The nanobody in this study covered a mostly helical surface of a MarR-family DNA-binding transcriptional regulator from Tepidiphilus, where small hydrophobic patches lay among charged side chains. All structures were modelled, and every change in binding described here was a prediction rather than a measurement.

Target: MNTTDHFGVLLHEVARSWRTELDRRLRHLGLSQSQWLVLIKLPEEGLTQTALARKVGIEGSTLVRLLDRLQANGWIERRDVPGDRRAKRVVPTAKAKTLQHEVAVIAQALREQLLAGIDPARVAIAAEVLSQLRQKLENLHD

Starting nanobody: QVQLVESGGGLVQVGGSLRLSCVVSGSIFLTDTLGWYRQAPGKRREMVADILWLDYKIYAGSVKGRFTISRDNAKKTSYLQMNNVKPEDTGVYYCRLYDGTAYWGQGTQVTVSS

Numbering is sequential along each chain, not by an antibody scheme. The binder's Trp53 and Leu54, in CDR2, lay across target Ile40, Val103, Ala104, Ala107 and Gln108. Binder Asp32, Asp50 and Arg96 formed salt bridges with target Lys55, Arg134 and Glu138, respectively. Each candidate was built on the reference, the best design so far, and compared with it.

## Candidate 1: Asp50Gln/Leu54Asn/Tyr98Glu

The binder's Asp50 paired with target Arg134, Leu54 rested on Ala104, Ala107 and Gln108, and Tyr98 in CDR3 touched Glu138. Predicted affinity was much lower. No reliable pose emerged, but removing a salt bridge, making a hydrophobic contact polar and putting an acid near Glu138 could each have hurt.

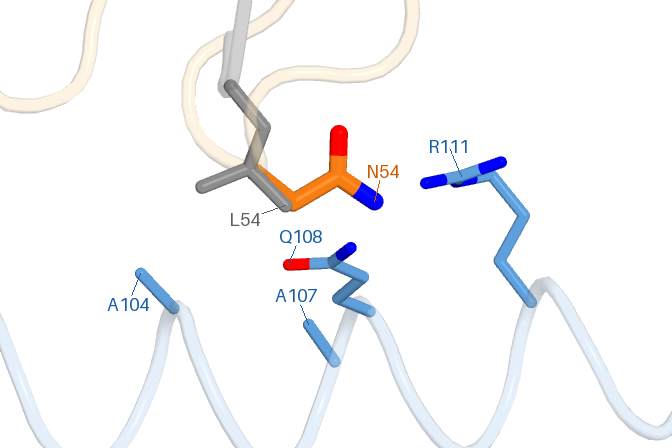
Leu54Asn with target Ala104, Ala107, Gln108 and Arg111, showing the old side chain in gray, the new in orange and target residues in blue. These views use one predicted model apiece and draw its polar contacts as dashes; the description keeps to bonds found in a majority of the models.

## Candidate 2: Tyr56Val/Thr101Met

Tyr56 in CDR2 brushed target Arg111, Val123 and Ala127, while Thr101 in CDR3 had no lasting contact. The pair lowered predicted affinity and left the pose uncertain. Valine may have been too short to cover that surface.

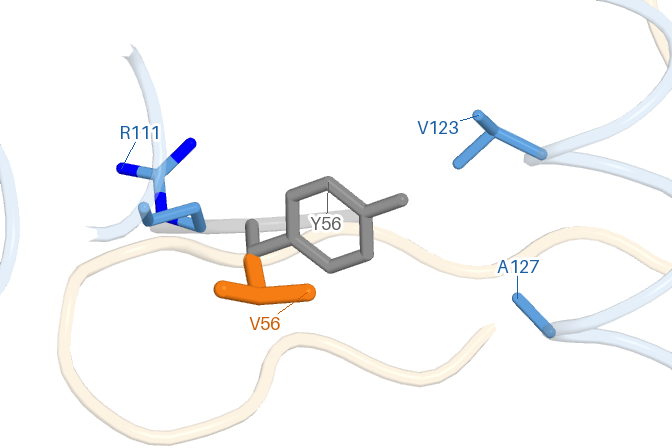
Tyr56Val beside target Arg111, Val123 and Ala127.

## Candidate 3: Ile28Phe/Thr33Trp/Tyr98Glu

In CDR1, Ile28 had no steady partner and Thr33 grazed target Arg134; Tyr98 lay against Glu138. Predicted affinity fell. Without a dependable pose, repulsion from Glu138 and crowding by tryptophan were only guesses.

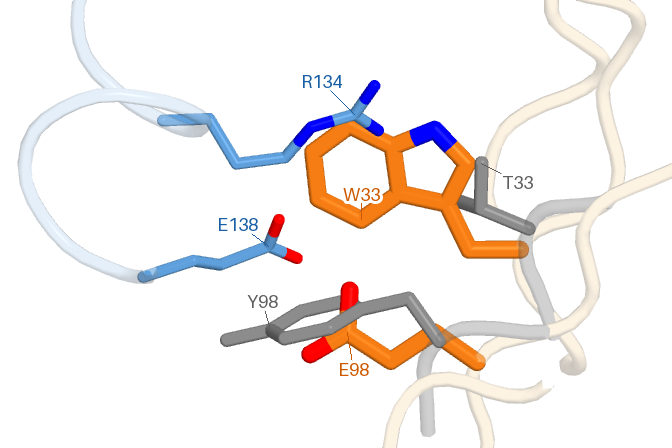
Tyr98Glu and Thr33Trp with target Arg134 and Glu138.

## Candidate 4: Gly26Lys/Arg96Leu

Gly26 in CDR1 skimmed target Glu45. Arg96 in CDR3 bridged to Glu138 but also sat near the like-charged Arg134. This candidate had lower predicted affinity and could not be placed with confidence. Losing the bridge perhaps outweighed any relief from repulsion.

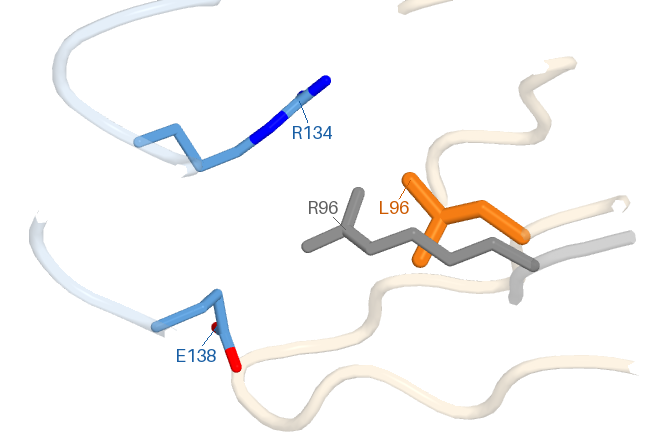
Arg96Leu near target Arg134 and Glu138.

## Candidate 5: Phe29Ser/Asp32Ser/Tyr98Phe

Phe29 in CDR1 leaned on target Pro43, Asp32 paired with Lys55, and Tyr98 touched Glu138. Predicted affinity was essentially unchanged, so the starting design remained the reference. Ser29 settled against target Lys41, Ser32 lost the salt bridge, and Phe98 hardly reached Glu138. Gains and losses may have cancelled.

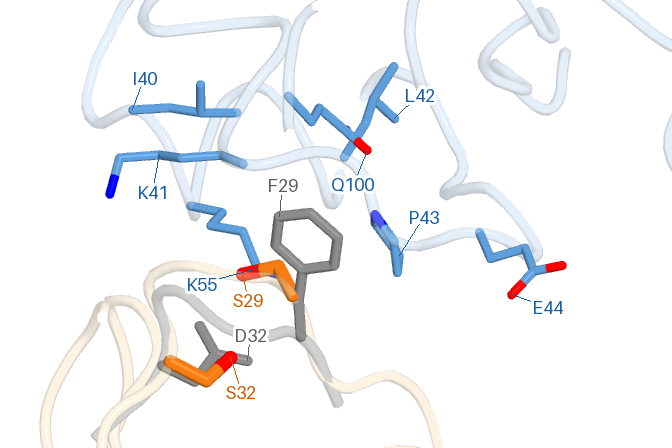
Phe29Ser and Asp32Ser with target residues including Lys41, Pro43 and Lys55.

## Candidate 6: Phe29Ser/Leu30Asp

Phe29 lay on target Pro43, and its neighbor Leu30 had no regular contact. Predicted affinity was much higher, and this became the reference.

Ser29 nestled against target Lys41 and hydrogen-bonded to its backbone, while Asp30 found no partner. In CDR3, Asp99 gained a salt bridge and Tyr103 a hydrogen bond, both with target Arg54. A small polar residue may have let the binder sit closer, though neither mutation was tested alone.

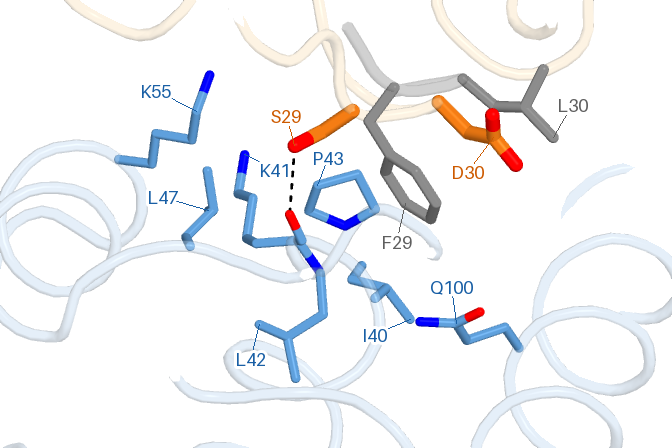
Phe29Ser and Leu30Asp with target residues including Ile40, Lys41, Pro43 and Lys55.

## Candidate 7: Thr33Tyr/Asp50Asn/Leu54Tyr

Thr33 lightly touched target Arg134, Asp50 paired with it, and Leu54 covered Ala104, Ala107 and Gln108. Predicted affinity dropped sharply, with no convincing pose. Tyrosine may have fitted leucine's site poorly, and asparagine could not keep the salt bridge.

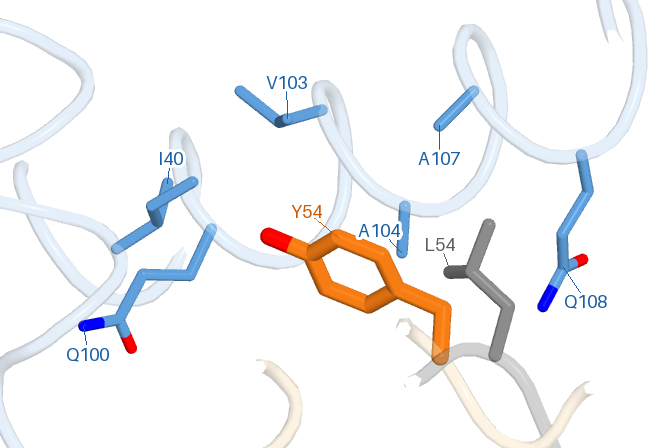
Leu54Tyr with target residues including Ala104, Ala107 and Gln108.

## Candidate 8: Ile58Leu/Tyr98Phe

Ile58 in CDR2 rested on target Ala127, and Tyr98 now only grazed Glu138. These mutations left predicted affinity about level and were not kept. Leu58 touched Ala127 more lightly and Phe98 lost steady contact, suggesting some tolerance for conservative swaps.

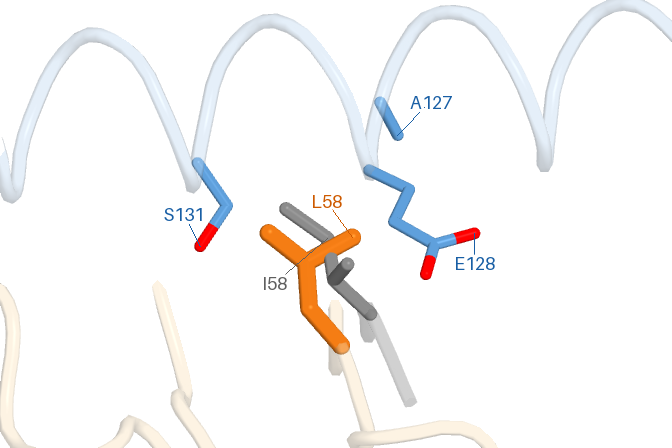
Ile58Leu beside target Ala127, Glu128 and Ser131.

## Candidate 9: Leu54His/Tyr56Arg/Tyr103Phe

Leu54 sat on target Ala104, Ala107 and Gln108, Tyr56 lay against Arg111, and Tyr103 hydrogen-bonded to Arg54. The result was a far lower predicted affinity.

His54 hydrogen-bonded to target Arg111 and the Ala104 backbone but left Ala107 and Gln108. Arg56 brought positive charge near Arg111, and Phe103 rested on Arg54. Elsewhere, binder Thr31 gained a hydrogen bond to Lys41, while Ile58 came off Ala127. The new bonds apparently could not offset repulsion and lost packing.

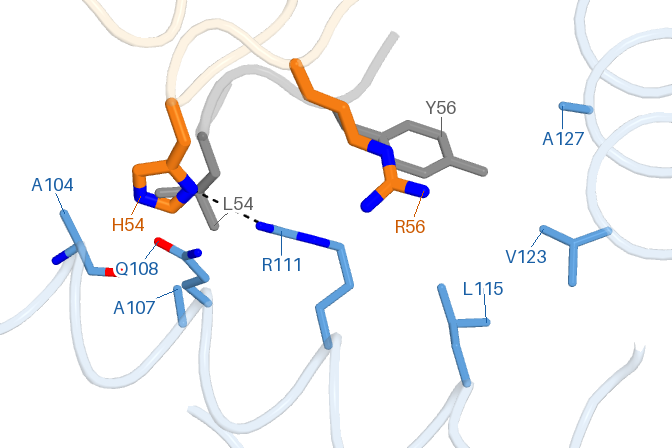
Leu54His and Tyr56Arg with target residues including Ala104, Ala107, Gln108 and Arg111.

## Candidate 10: Asp50Ser/Tyr103Phe

Asp50 held target Arg134 through a salt bridge, and Tyr103 hydrogen-bonded to Arg54. Predicted affinity barely moved, and the reference stayed. Ser50 hydrogen-bonded to Arg134 and Phe103 lay on Arg54, so keeping both partners engaged may have been enough.

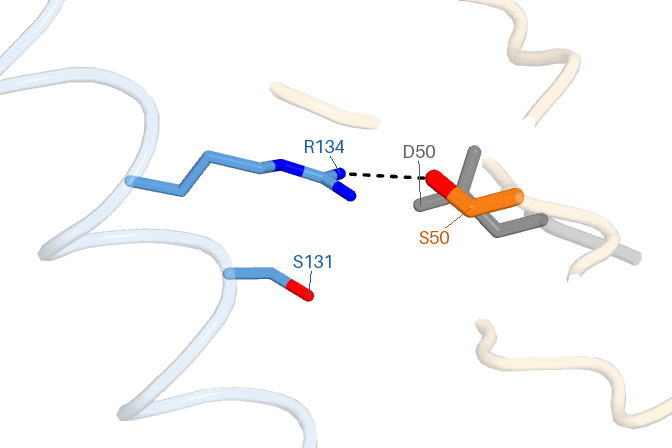
Asp50Ser with target Ser131 and Arg134.

## Candidate 11: Asp32Glu/Leu54Lys

Asp32 paired with target Lys55, and Leu54 covered Ala104, Ala107 and Gln108. Predicted affinity was far lower, and the pose was unresolved. Lysine plausibly suited the alanine patch poorly, especially with target Arg111 nearby, though the longer acid could also have contributed.

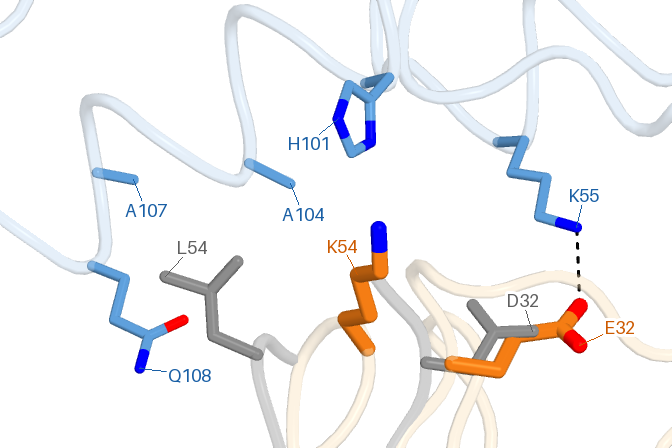
Leu54Lys and Asp32Glu with target residues including Lys55, Ala104, Ala107 and Gln108.

## Candidate 12: Asp32Glu/Asp50Thr/Thr101Val

Asp32 and Asp50 bridged to target Lys55 and Arg134, and Thr101 just reached Arg54. Together the mutations greatly lowered predicted affinity, leaving no trustworthy pose. Since serine had been tolerated at both aspartate positions, the extra length of glutamate or the branching of threonine may have mattered more than the bridges.

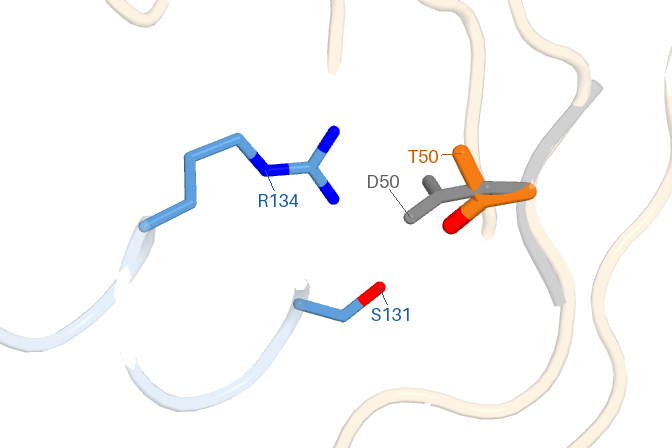
Asp50Thr, laid onto the earlier design's pose, with target Ser131 and Arg134.

## Candidate 13: Leu34Met/Leu52Gln/Tyr103Leu

Leu34 in CDR1 and Leu52 in CDR2 made no steady target contacts, while Tyr103 hydrogen-bonded to target Arg54. Predicted affinity was higher, and all three mutations entered the reference. None of the new residues consistently touched the target, so the contacts did not explain the gain.

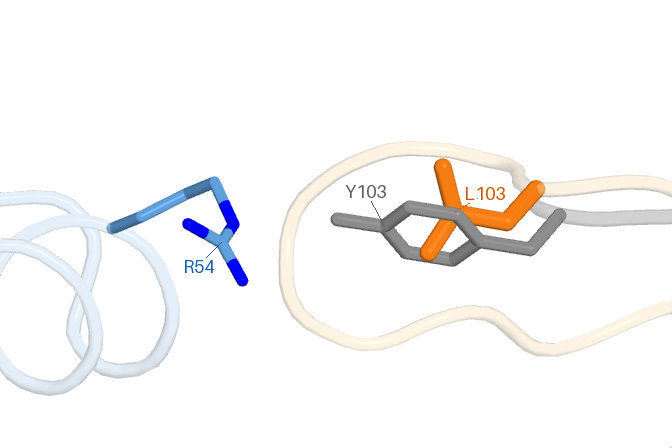
Tyr103Leu with target Arg54.

## Candidate 14: Lys57Ile/Ile58Leu/Asp99Ser

Lys57 in CDR2 had no stable partner, Ile58 touched target Ala127, and Asp99 bridged to both Arg54 and Lys55. Predicted affinity went down.

Ile57 stayed free, Leu58 touched Ala127 and Glu128, and Ser99 kept only a hydrogen bond to Lys55. Binder Ser27 and Ser29 gained packing around target Pro43. With Ile58Leu tolerated earlier, the lost salt bridges were the likeliest cause.

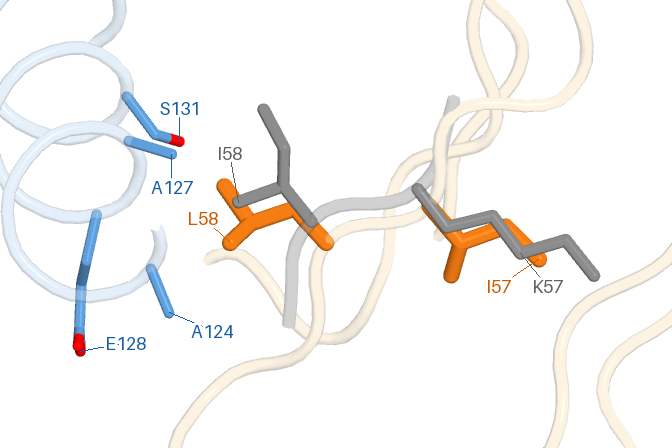
Ile58Leu and Lys57Ile with target Ala124, Ala127, Glu128 and Ser131.

## Candidate 15: Ser29Tyr/Tyr59Trp

Ser29 lay against target Lys41 and bonded to its backbone, while Tyr59 in CDR2 brushed Glu128. Predicted affinity came out much lower.

Tyr29 spread over target Pro43, Glu45, Leu47 and Lys55 instead, and Trp59 grazed Ala124 and Glu128. Binder Thr31 lost its contact with Ile40, Trp53 with Ala107, and Leu54 with Gln108. The bulkier rings may have levered the binder off its hydrophobic patch.

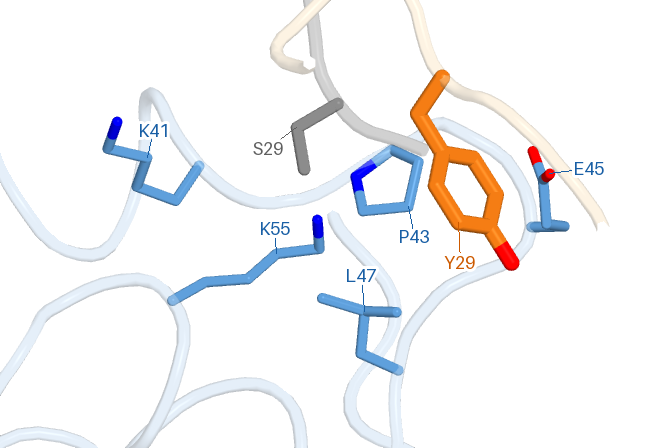
Ser29Tyr with target Lys41, Pro43, Glu45, Leu47 and Lys55.

## What this target wants

Candidate 13 was best overall, carrying Phe29Ser/Leu30Asp/Leu34Met/Leu52Gln/Tyr103Leu. Its interface was confidently modelled, and its predicted affinity was much higher than at the start.

Final nanobody: QVQLVESGGGLVQVGGSLRLSCVVSGSISDTDTMGWYRQAPGKRREMVADIQWLDYKIYAGSVKGRFTISRDNAKKTSYLQMNNVKPEDTGVYYCRLYDGTALWGQGTQVTVSS

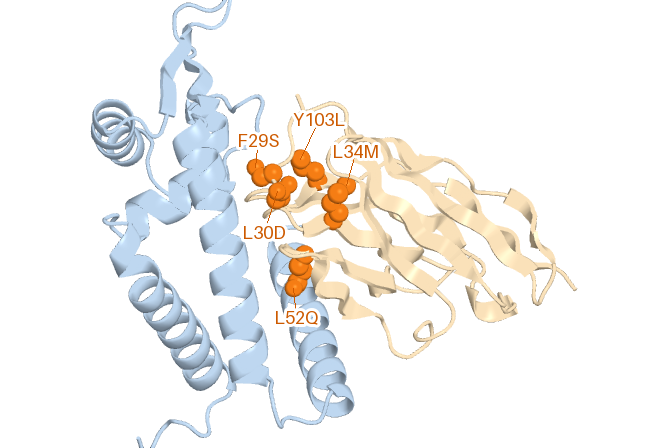
The final complex, with the target pale blue, the binder pale orange and side chains that differ from the start as orange spheres.

Mutations always came in groups, so lessons about single positions are inferences. The predictions favored a hydrophobic center, with binder Trp53, never varied, on target Ile40, Val103 and Ala107, and Leu54 on Ala104, Ala107 and Gln108. Every candidate replacing Leu54 had much lower predicted affinity. Alongside, they favored Tyr56 against target Arg111, isoleucine or leucine at binder position 58 against Ala127, and a small serine at position 29 to reach the Lys41 backbone.

Around that center, the predictions favored complementary charges: binder Asp99 facing target Arg54 and Lys55, Asp32 facing Lys55, Asp50 facing Arg134, and Arg96 facing Glu138. Serine appeared tolerable at binder positions 32 and 50. They argued against aromatic rings at binder positions 29 and 33, glutamate at 32, and like charges opposite target Arg111 or Glu138.